The target is a DUF7344 domain-containing protein from Natronomonas salina. The site centres on an acidic helix end and the loop after it, flanked by a short strand, further helices and the C-terminal tail. The binder is an antibody Fv.

Target sequence: MARVDYLDEILHALADQQRRYALYYLQEADDEVDVESLVRQVDAWTTGKPVADLTDDELQPLLVEFRHNHLEALREAGCIEYDERSGVVRYRDPPRILEAVLNVLAPIEHPERN

Starting Fv: VH: QVQLVQSGAEVKKPGASVKVSCKASGYTSKNKYISWVRQAPGQGIEWMGWIDLEDGESNYAQKVQGRVTMTTDRSTSTAYMDLRSLRSDDTAVYYCARMRMVDYIGTLGQLSLSVWGQGTTVTVSS VL: DVVMTQSPLSLPVTLGQPASISCRSSQSLVDSFGFNNLNWFQQRPGQSPRRLIYKAAVLASGVPDRFSGSGSGTDFTLKISRVEAEDVGFYYCMQGVQFPLTFGGGTKVEIK

Modelled complex:
Amino acid sequence: MARVDYLDEILHALADQQRRYALYYLQEADDEVDVESLVRQVDAWTTGKPVADLTDDELQPLLVEFRHNHLEALREAGCIEYDERSGVVRYRDPPRILEAVLNVLAPIEHPERN
Amino acid sequence: QVQLVQSGAEVKKPGASVKVSCKASGYTSKNKYISWVRQAPGQGIEWMGWIDLEDGESNYAQKVQGRVTMTTDRSTSTAYMDLRSLRSDDTAVYYCARMRMVDYIGTLGQLSLSVWGQGTTVTVSS
Amino acid sequence: DVVMTQSPLSLPVTLGQPASISCRSSQSLVDSFGFNNLNWFQQRPGQSPRRLIYKAAVLASGVPDRFSGSGSGTDFTLKISRVEAEDVGFYYCMQGVQFPLTFGGGTKVEIK
């Protein structure tokens, strides 16, 4: 059987908690999102701290890591577009398989779940 | 960015009908639902119903059931709200908004109104 | 129908000072998956509403972090840590658990 490389990229994107958190935020925003808001919320969910606790100086290395690692993986999975000039992320026409997995996982792991 | 652009203000007499349009433009998400709400002068916000932009399925609030029809035009990404038998207490600003609706294993939840149109003033006066 | 009750109805504030708005629901807004389905909207004078907060505590993109939401079950709070002139307007909570969607009566925030 031929291997489906498209599926491997989707599974790679989903294999990281911060990328799944980013995808939850993007789904829920239902509009384009600035990358700073995205990274601040993902960090808040990861650390359990309020969004307001993250200083601008603390944000910068997180933005660099997110741009170079996570946004690239999400783009390769076909679920986002990223405009570097405006710093805007768009959640556009994600693969159905990716959304199906997120919808199963969110009730289990979403950080706003009690 | 998603924008919802509504049709212009309307002045109507009691007993007439009004049809308000709501066109989605710009970047669009996968969320395909539009809610309609209204806000009478000096009053709170009242939900009127929703429509699925893809298949035209709709649900109406009980207060307006029988007087409202919501339709879509998929070719122009436009939703319509037609309110009939107008009364003076239908005077309000009418808004469309994108509705996010999540179905976790057959359970509806997490309803939200993420992006709002600019509003359409409808005045019903005798 | 789920009844949403906001207080206060009018909230005069001093620039730079905190503000707090309460919203209470007639039934729990927690779904079977543990999410609090409460939304907060801001309506500036002469403008349409915009979403500030969803899931009780999640800040919408582009909303300043001086806004925060808290609470669970039936009792929810919107806070502005330091009120700015642009924060003048009406604020509404909305439950997102069932149809019909229902809103609180609104809170008018104004600079005194």

Numbering runs sequentially along each chain. Binder residues carry a VH or VL label, and unlabelled residues are the target's. All structures and binding outcomes are predictions, and none has been measured. Each step mutates the best design so far, called the template.

## Step 1: VH 31 and VL 61

With VH N31R/VL S61I, the binder is expected to bind far less tightly. VH Asn31 only grazes Asp30, whereas VL Ser61 hydrogen-bonds to Tyr25 and Asp34 and rests against Val33. Isoleucine adds bulk and removes the hydroxyl. The variant has no reliable pose, and either mutation could be responsible.

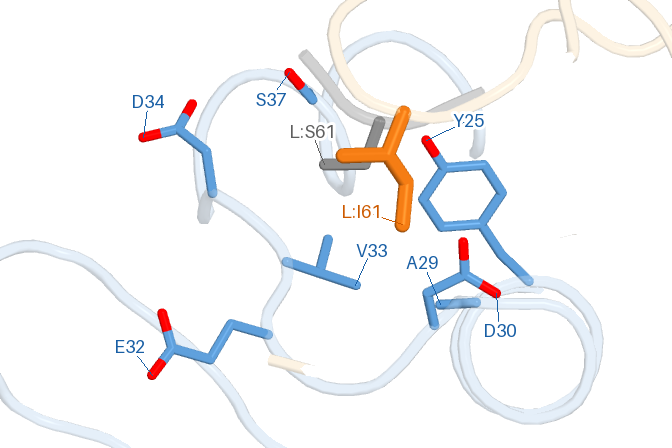
VL S61I near Tyr25, Val33 and Asp34, with the old side chain gray, the new one orange and target residues blue. Only one of the repeated predictions is pictured each time, with dashes for its possible hydrogen bonds; the text follows the consensus of the predictions, so the two can differ.

## Step 2: VH 31

After VH N31A, the binder is predicted to hold the target much more loosely than the template does. No dependable pose emerges. The faint contact with Asp30 hardly explains this, though the asparagine may help shape CDR-H1. Losing it could also account for step 1.

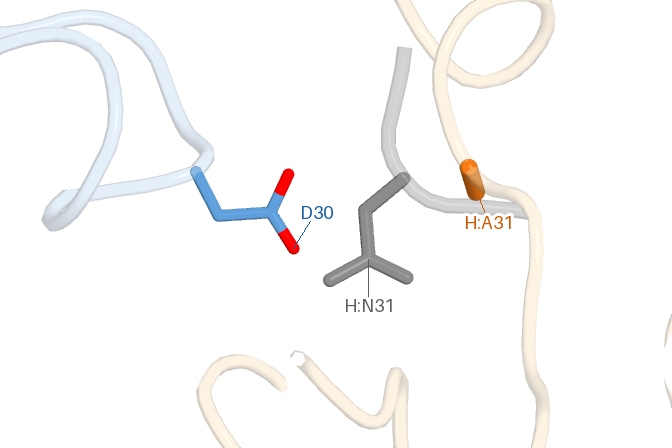
VH N31A beside Asp30, with the variant overlaid on the template's pose.

## Step 3: VL 58

The predicted affinity of VL V58L is severely compromised. VL Val58, in CDR-L2, nestles against Tyr25, Trp45 and Glu112. Leucine is also hydrophobic but reaches farther, and the complex becomes uncertain. This spot probably selects for size and shape.

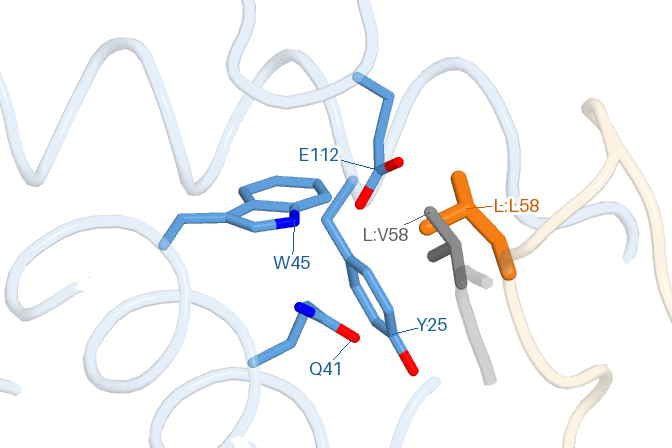
VL V58L among Tyr25, Gln41, Trp45 and Glu112.

## Step 4: VH 98 and 115

VH R98K/V115N is predicted to make the binder less potent than the template. VH Arg98 forms a salt bridge with Asp30, and VH Val115 leans on Asp31. Lysine keeps the charge but lacks arginine's two-pronged grip on a carboxylate, while asparagine replaces a nonpolar surface. Without a trustworthy pose, either may be the cause.

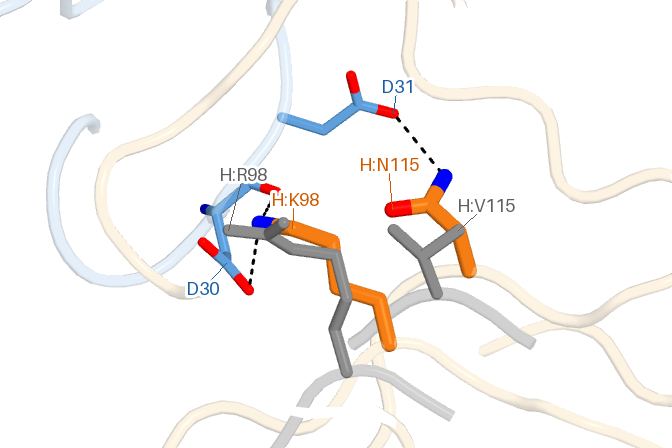
VH R98K/V115N next to Asp30 and Asp31.

## Step 5: VH 114 and VL 35

Computed binding strength for VH S114T/VL F35Q is far below the template's. VH Ser114 hydrogen-bonds to Asp30, and VL Phe35 lies against His110, Glu112 and Arg113 in the tail. The variant's placement is unresolved. Threonine's methyl may crowd the loop, or glutamine may be a poor substitute for a flat ring.

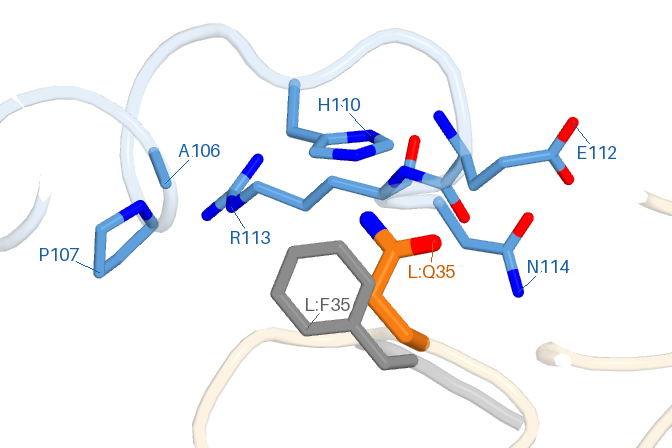
VL F35Q near His110, Glu112 and Arg113, overlaid on the template's pose.

## Step 6: VH 98 and 104

With VH R98I/Y104I, much weaker binding is expected. Isoleucine cannot reproduce the VH Arg98 salt bridge to Asp30, nor the ring that VH Tyr104 sets against Ala106 and Pro107. No convincing complex is found, and the two effects cannot be separated.

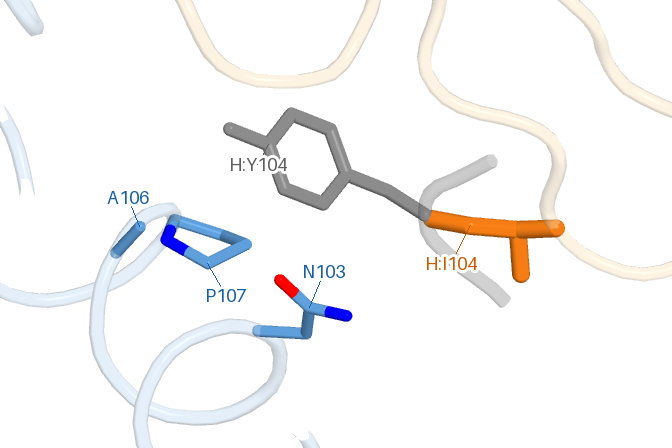
VH Y104I near Asn103, Ala106 and Pro107, overlaid on the template's pose.

## Step 7: VH 30 and 100

After VH K30T/R100K, the modelled hold on the target is far looser. VH Lys30 pairs with Glu99, while VH Arg100 hydrogen-bonds to the Gln27 backbone and lies along Glu28. Threonine drops a charge, and lysine offers less reach and fewer donors than arginine. Either could matter, and the new pose is unclear.

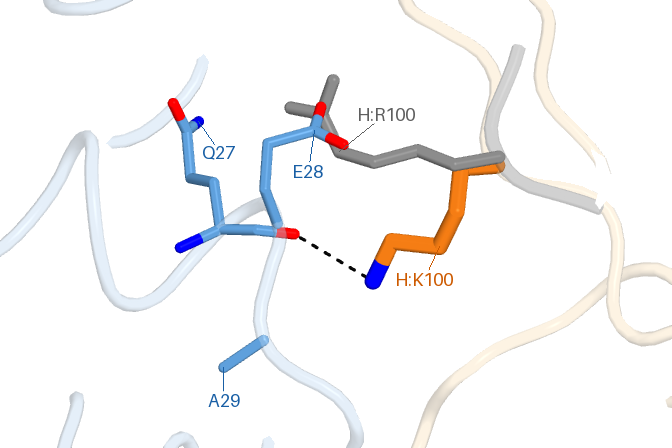
VH R100K beside Gln27, Glu28 and Ala29.

## Step 8: VH 29 and 114

Predicted affinity for VH S29H/S114Y falls steeply. Both serines hydrogen-bond to Asp30, and both give way to much larger rings. Crowding is a plausible reason, although no firm pose is available to show it.

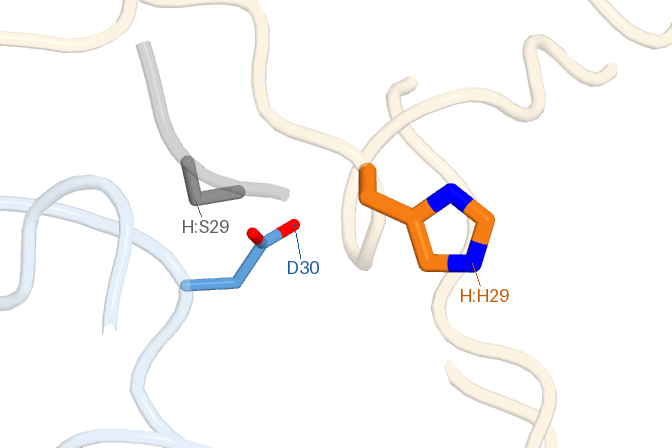
VH S29H beside Asp30, overlaid on the template's pose.

## Step 9: VH 104

VH Y104F is expected to leave the binder far less potent. Phenylalanine keeps the ring that meets Ala106 and Pro107, yet the pose becomes unreliable. The missing hydroxyl appears important, but it has no hydrogen bond to the target, so the contacts leave the loss unexplained.

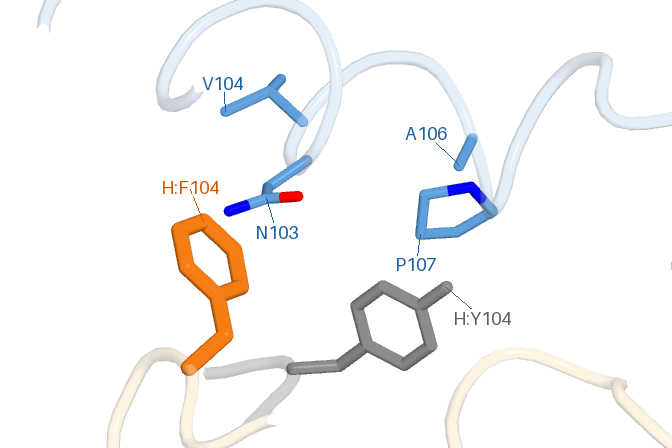
VH Y104F near Asn103, Val104, Ala106 and Pro107.

## Step 10: VH 103 and VL 54

Computed binding strength for VH D103E/VL Y54L is far above the template's. VH 103 has no lasting target contact with either acid, and framework position VL 54 touches Glu28 before and after. Ala106 trades its contact with VH Tyr104 for one with VL Phe35. These shifts do not explain so large a gain, and neither mutation can take the credit alone. Both enter the template.

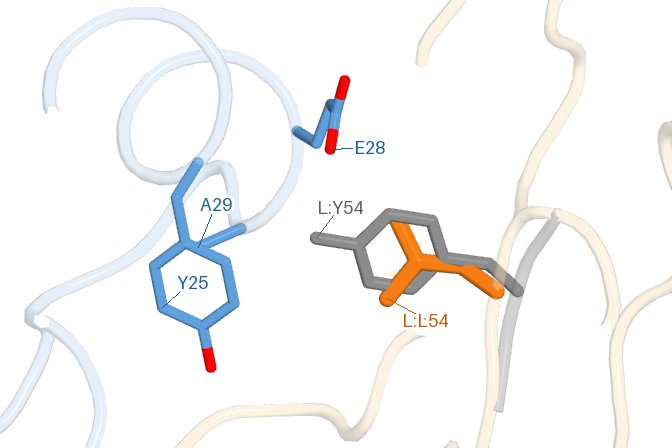
VL Y54L beside Tyr25, Glu28 and Ala29.

## Step 11: VH 105

With VH I105Y, the binder is expected to bind more tightly. The isoleucine makes no steady contact, but tyrosine reaches Val104 and Pro107 and hydrogen-bonds to the Val104 backbone. A ring with a polar tip probably suits this helix, which offers both nonpolar surface and a backbone partner. Ala106 returns from VL Phe35 to VH Tyr104, VH Tyr27 gains Glu32, and VH Lys30 comes near the like-charged Arg96. The mutation is carried forward.

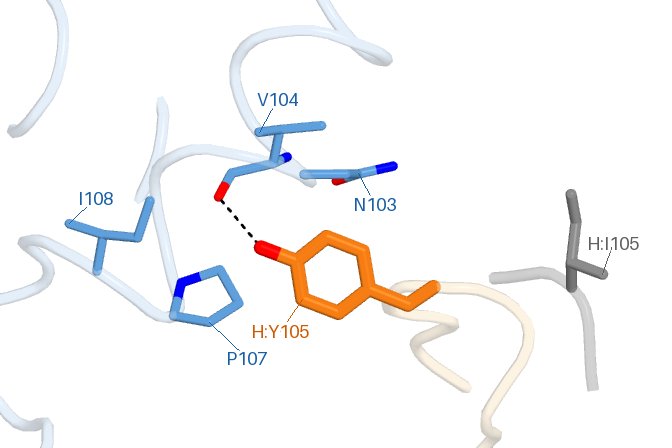
VH I105Y near Val104 and Pro107, with the old binder overlaid on the new pose.

## Step 12: VH 110 and 113

After VH Q110E/L113I, the binder is predicted to grip more tightly than the template does. Neither original residue has a steady contact. VH Ile113 still has none, and VH Glu110 sits near Glu28, where repulsion would be expected.

The benefit may be indirect: VH Ser29 and VH Asn31 gain hydrogen bonds to Asp30, and VH Val2 packs against Asp31. VH Arg98 loses its packing on Asp30 but retains the salt bridge, and VL Phe35 leaves Pro107. Both mutations are kept, their separate contributions unknown.

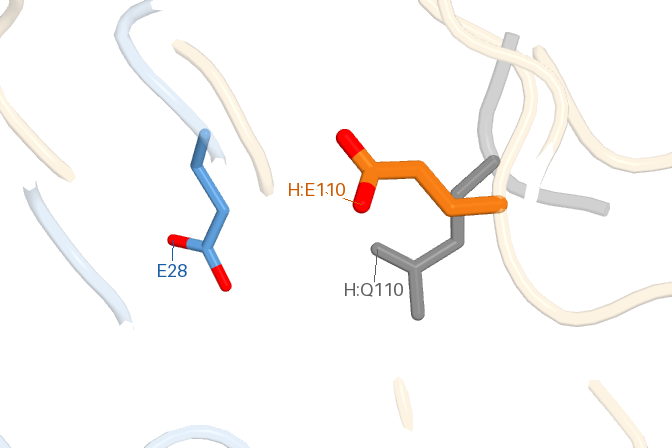
VH Q110E beside Glu28.

## Step 13: VH 114

The predicted affinity of VH S114H is reduced. Histidine gives up the serine's hydrogen bond to Asp30 and settles against Asp31. VH Tyr27 and VH Val115 lose Asp31, and VH Arg100 loses Asp30. Along with steps 5 and 8, this suggests there is little room for anything larger than serine.

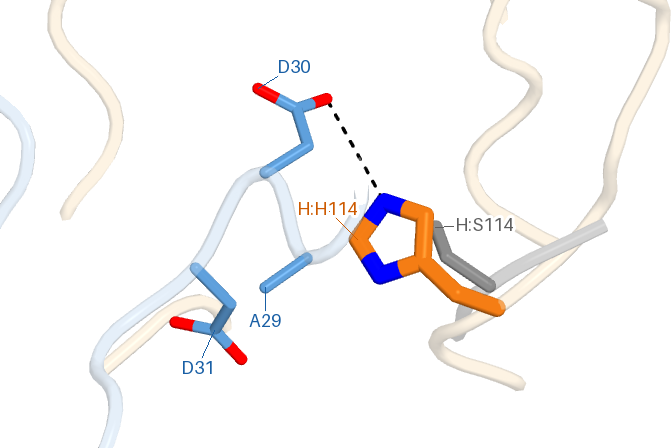
VH S114H near Ala29, Asp30 and Asp31.

## Step 14: VH 27 and VL 55

VH Y27R/VL K55P is predicted to lower potency sharply. VH Tyr27 spans Asp31, Glu32 and Arg90 to Arg92, hydrogen-bonding to the Tyr91 backbone. VL Lys55 forms a salt bridge with Glu28 and touches His110 and Glu112. Arginine may be repelled by the target's arginines, while proline removes a charge and constrains CDR-L2. No credible pose remains to distinguish these explanations.

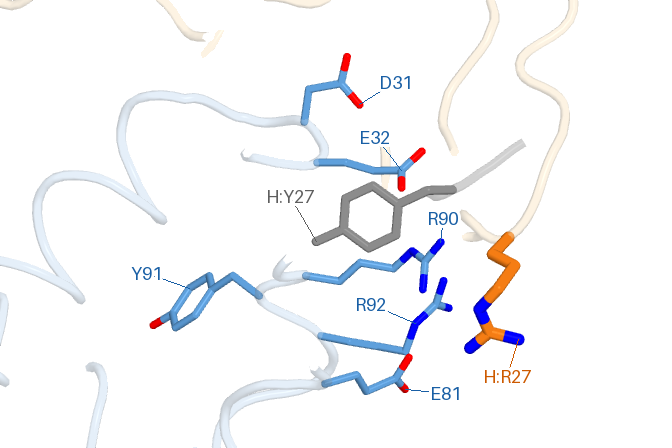
VH Y27R near Asp31, Glu32, Arg90, Tyr91 and Arg92, overlaid on the template's pose.

## Step 15: VH 100

Computed binding strength for VH R100H is much lower than the template's. The arginine hydrogen-bonds to the Gln27 backbone and contacts Glu28 and Asp30, whereas the shorter, mostly neutral histidine only brushes Glu28 to Asp30. VH Arg98 gains a salt bridge to Asp31 and VH Val115 reaches Asp30, but VH Val2 loses its backbone hydrogen bond and VH Tyr27 leaves Asp31 and Glu32. Arginine's reach and multiple donors seem to matter, consistent with step 7.

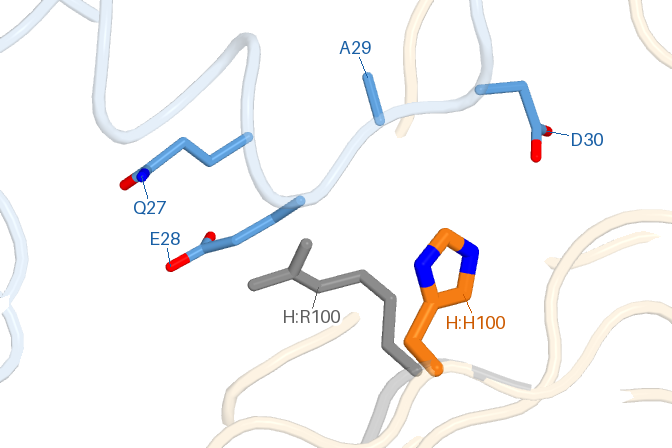
VH R100H beside Gln27, Glu28, Ala29 and Asp30.

## What the target wants

The best design comes from step 12 and carries VH D103E/I105Y/Q110E/L113I and VL Y54L. Its interface is modelled with confidence, and it is predicted to bind far better than the starting Fv.

Final Fv: VH: QVQLVQSGAEVKKPGASVKVSCKASGYTSKNKYISWVRQAPGQGIEWMGWIDLEDGESNYAQKVQGRVTMTTDRSTSTAYMDLRSLRSDDTAVYYCARMRMVEYYGTLGELSISVWGQGTTVTVSS VL: DVVMTQSPLSLPVTLGQPASISCRSSQSLVDSFGFNNLNWFQQRPGQSPRRLILKAAVLASGVPDRFSGSGSGTDFTLKISRVEAEDVGFYYCMQGVQFPLTFGGGTKVEIK

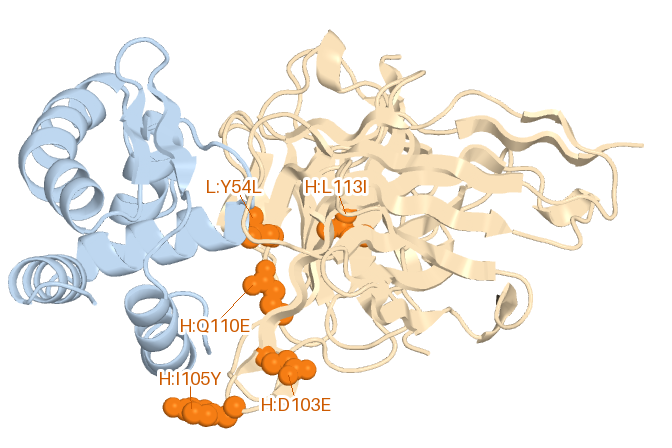
The final complex, with the target pale blue, the binder pale orange and side chains that differ from the start as orange spheres.

The predictions favor cationic and small polar side chains around the acidic stretch. Asp30 takes VH Arg98, Ser29, Asn31 and Ser114, while Glu28 takes VH Arg100 and VL Lys55, and Asp34 takes VL Ser61. Elsewhere they favor rings: tyrosines at VH 104 and 105 against the helix ending at Pro107, VH Tyr27 on the strand and VL Phe35 on the tail. Compact VL Val58 suits Tyr25 and Trp45. Single mutations support VH 31, 100, 104, 105 and 114 and VL 58, while the others rest on contacts and paired changes.

The predictions argue against enlarging the serines or VL Val58, shortening the arginines, replacing VH Asn31 or removing the hydroxyl of VH Tyr104. They favor keeping these contacts and exploring nearby positions with little direct contact, especially in CDR-H3.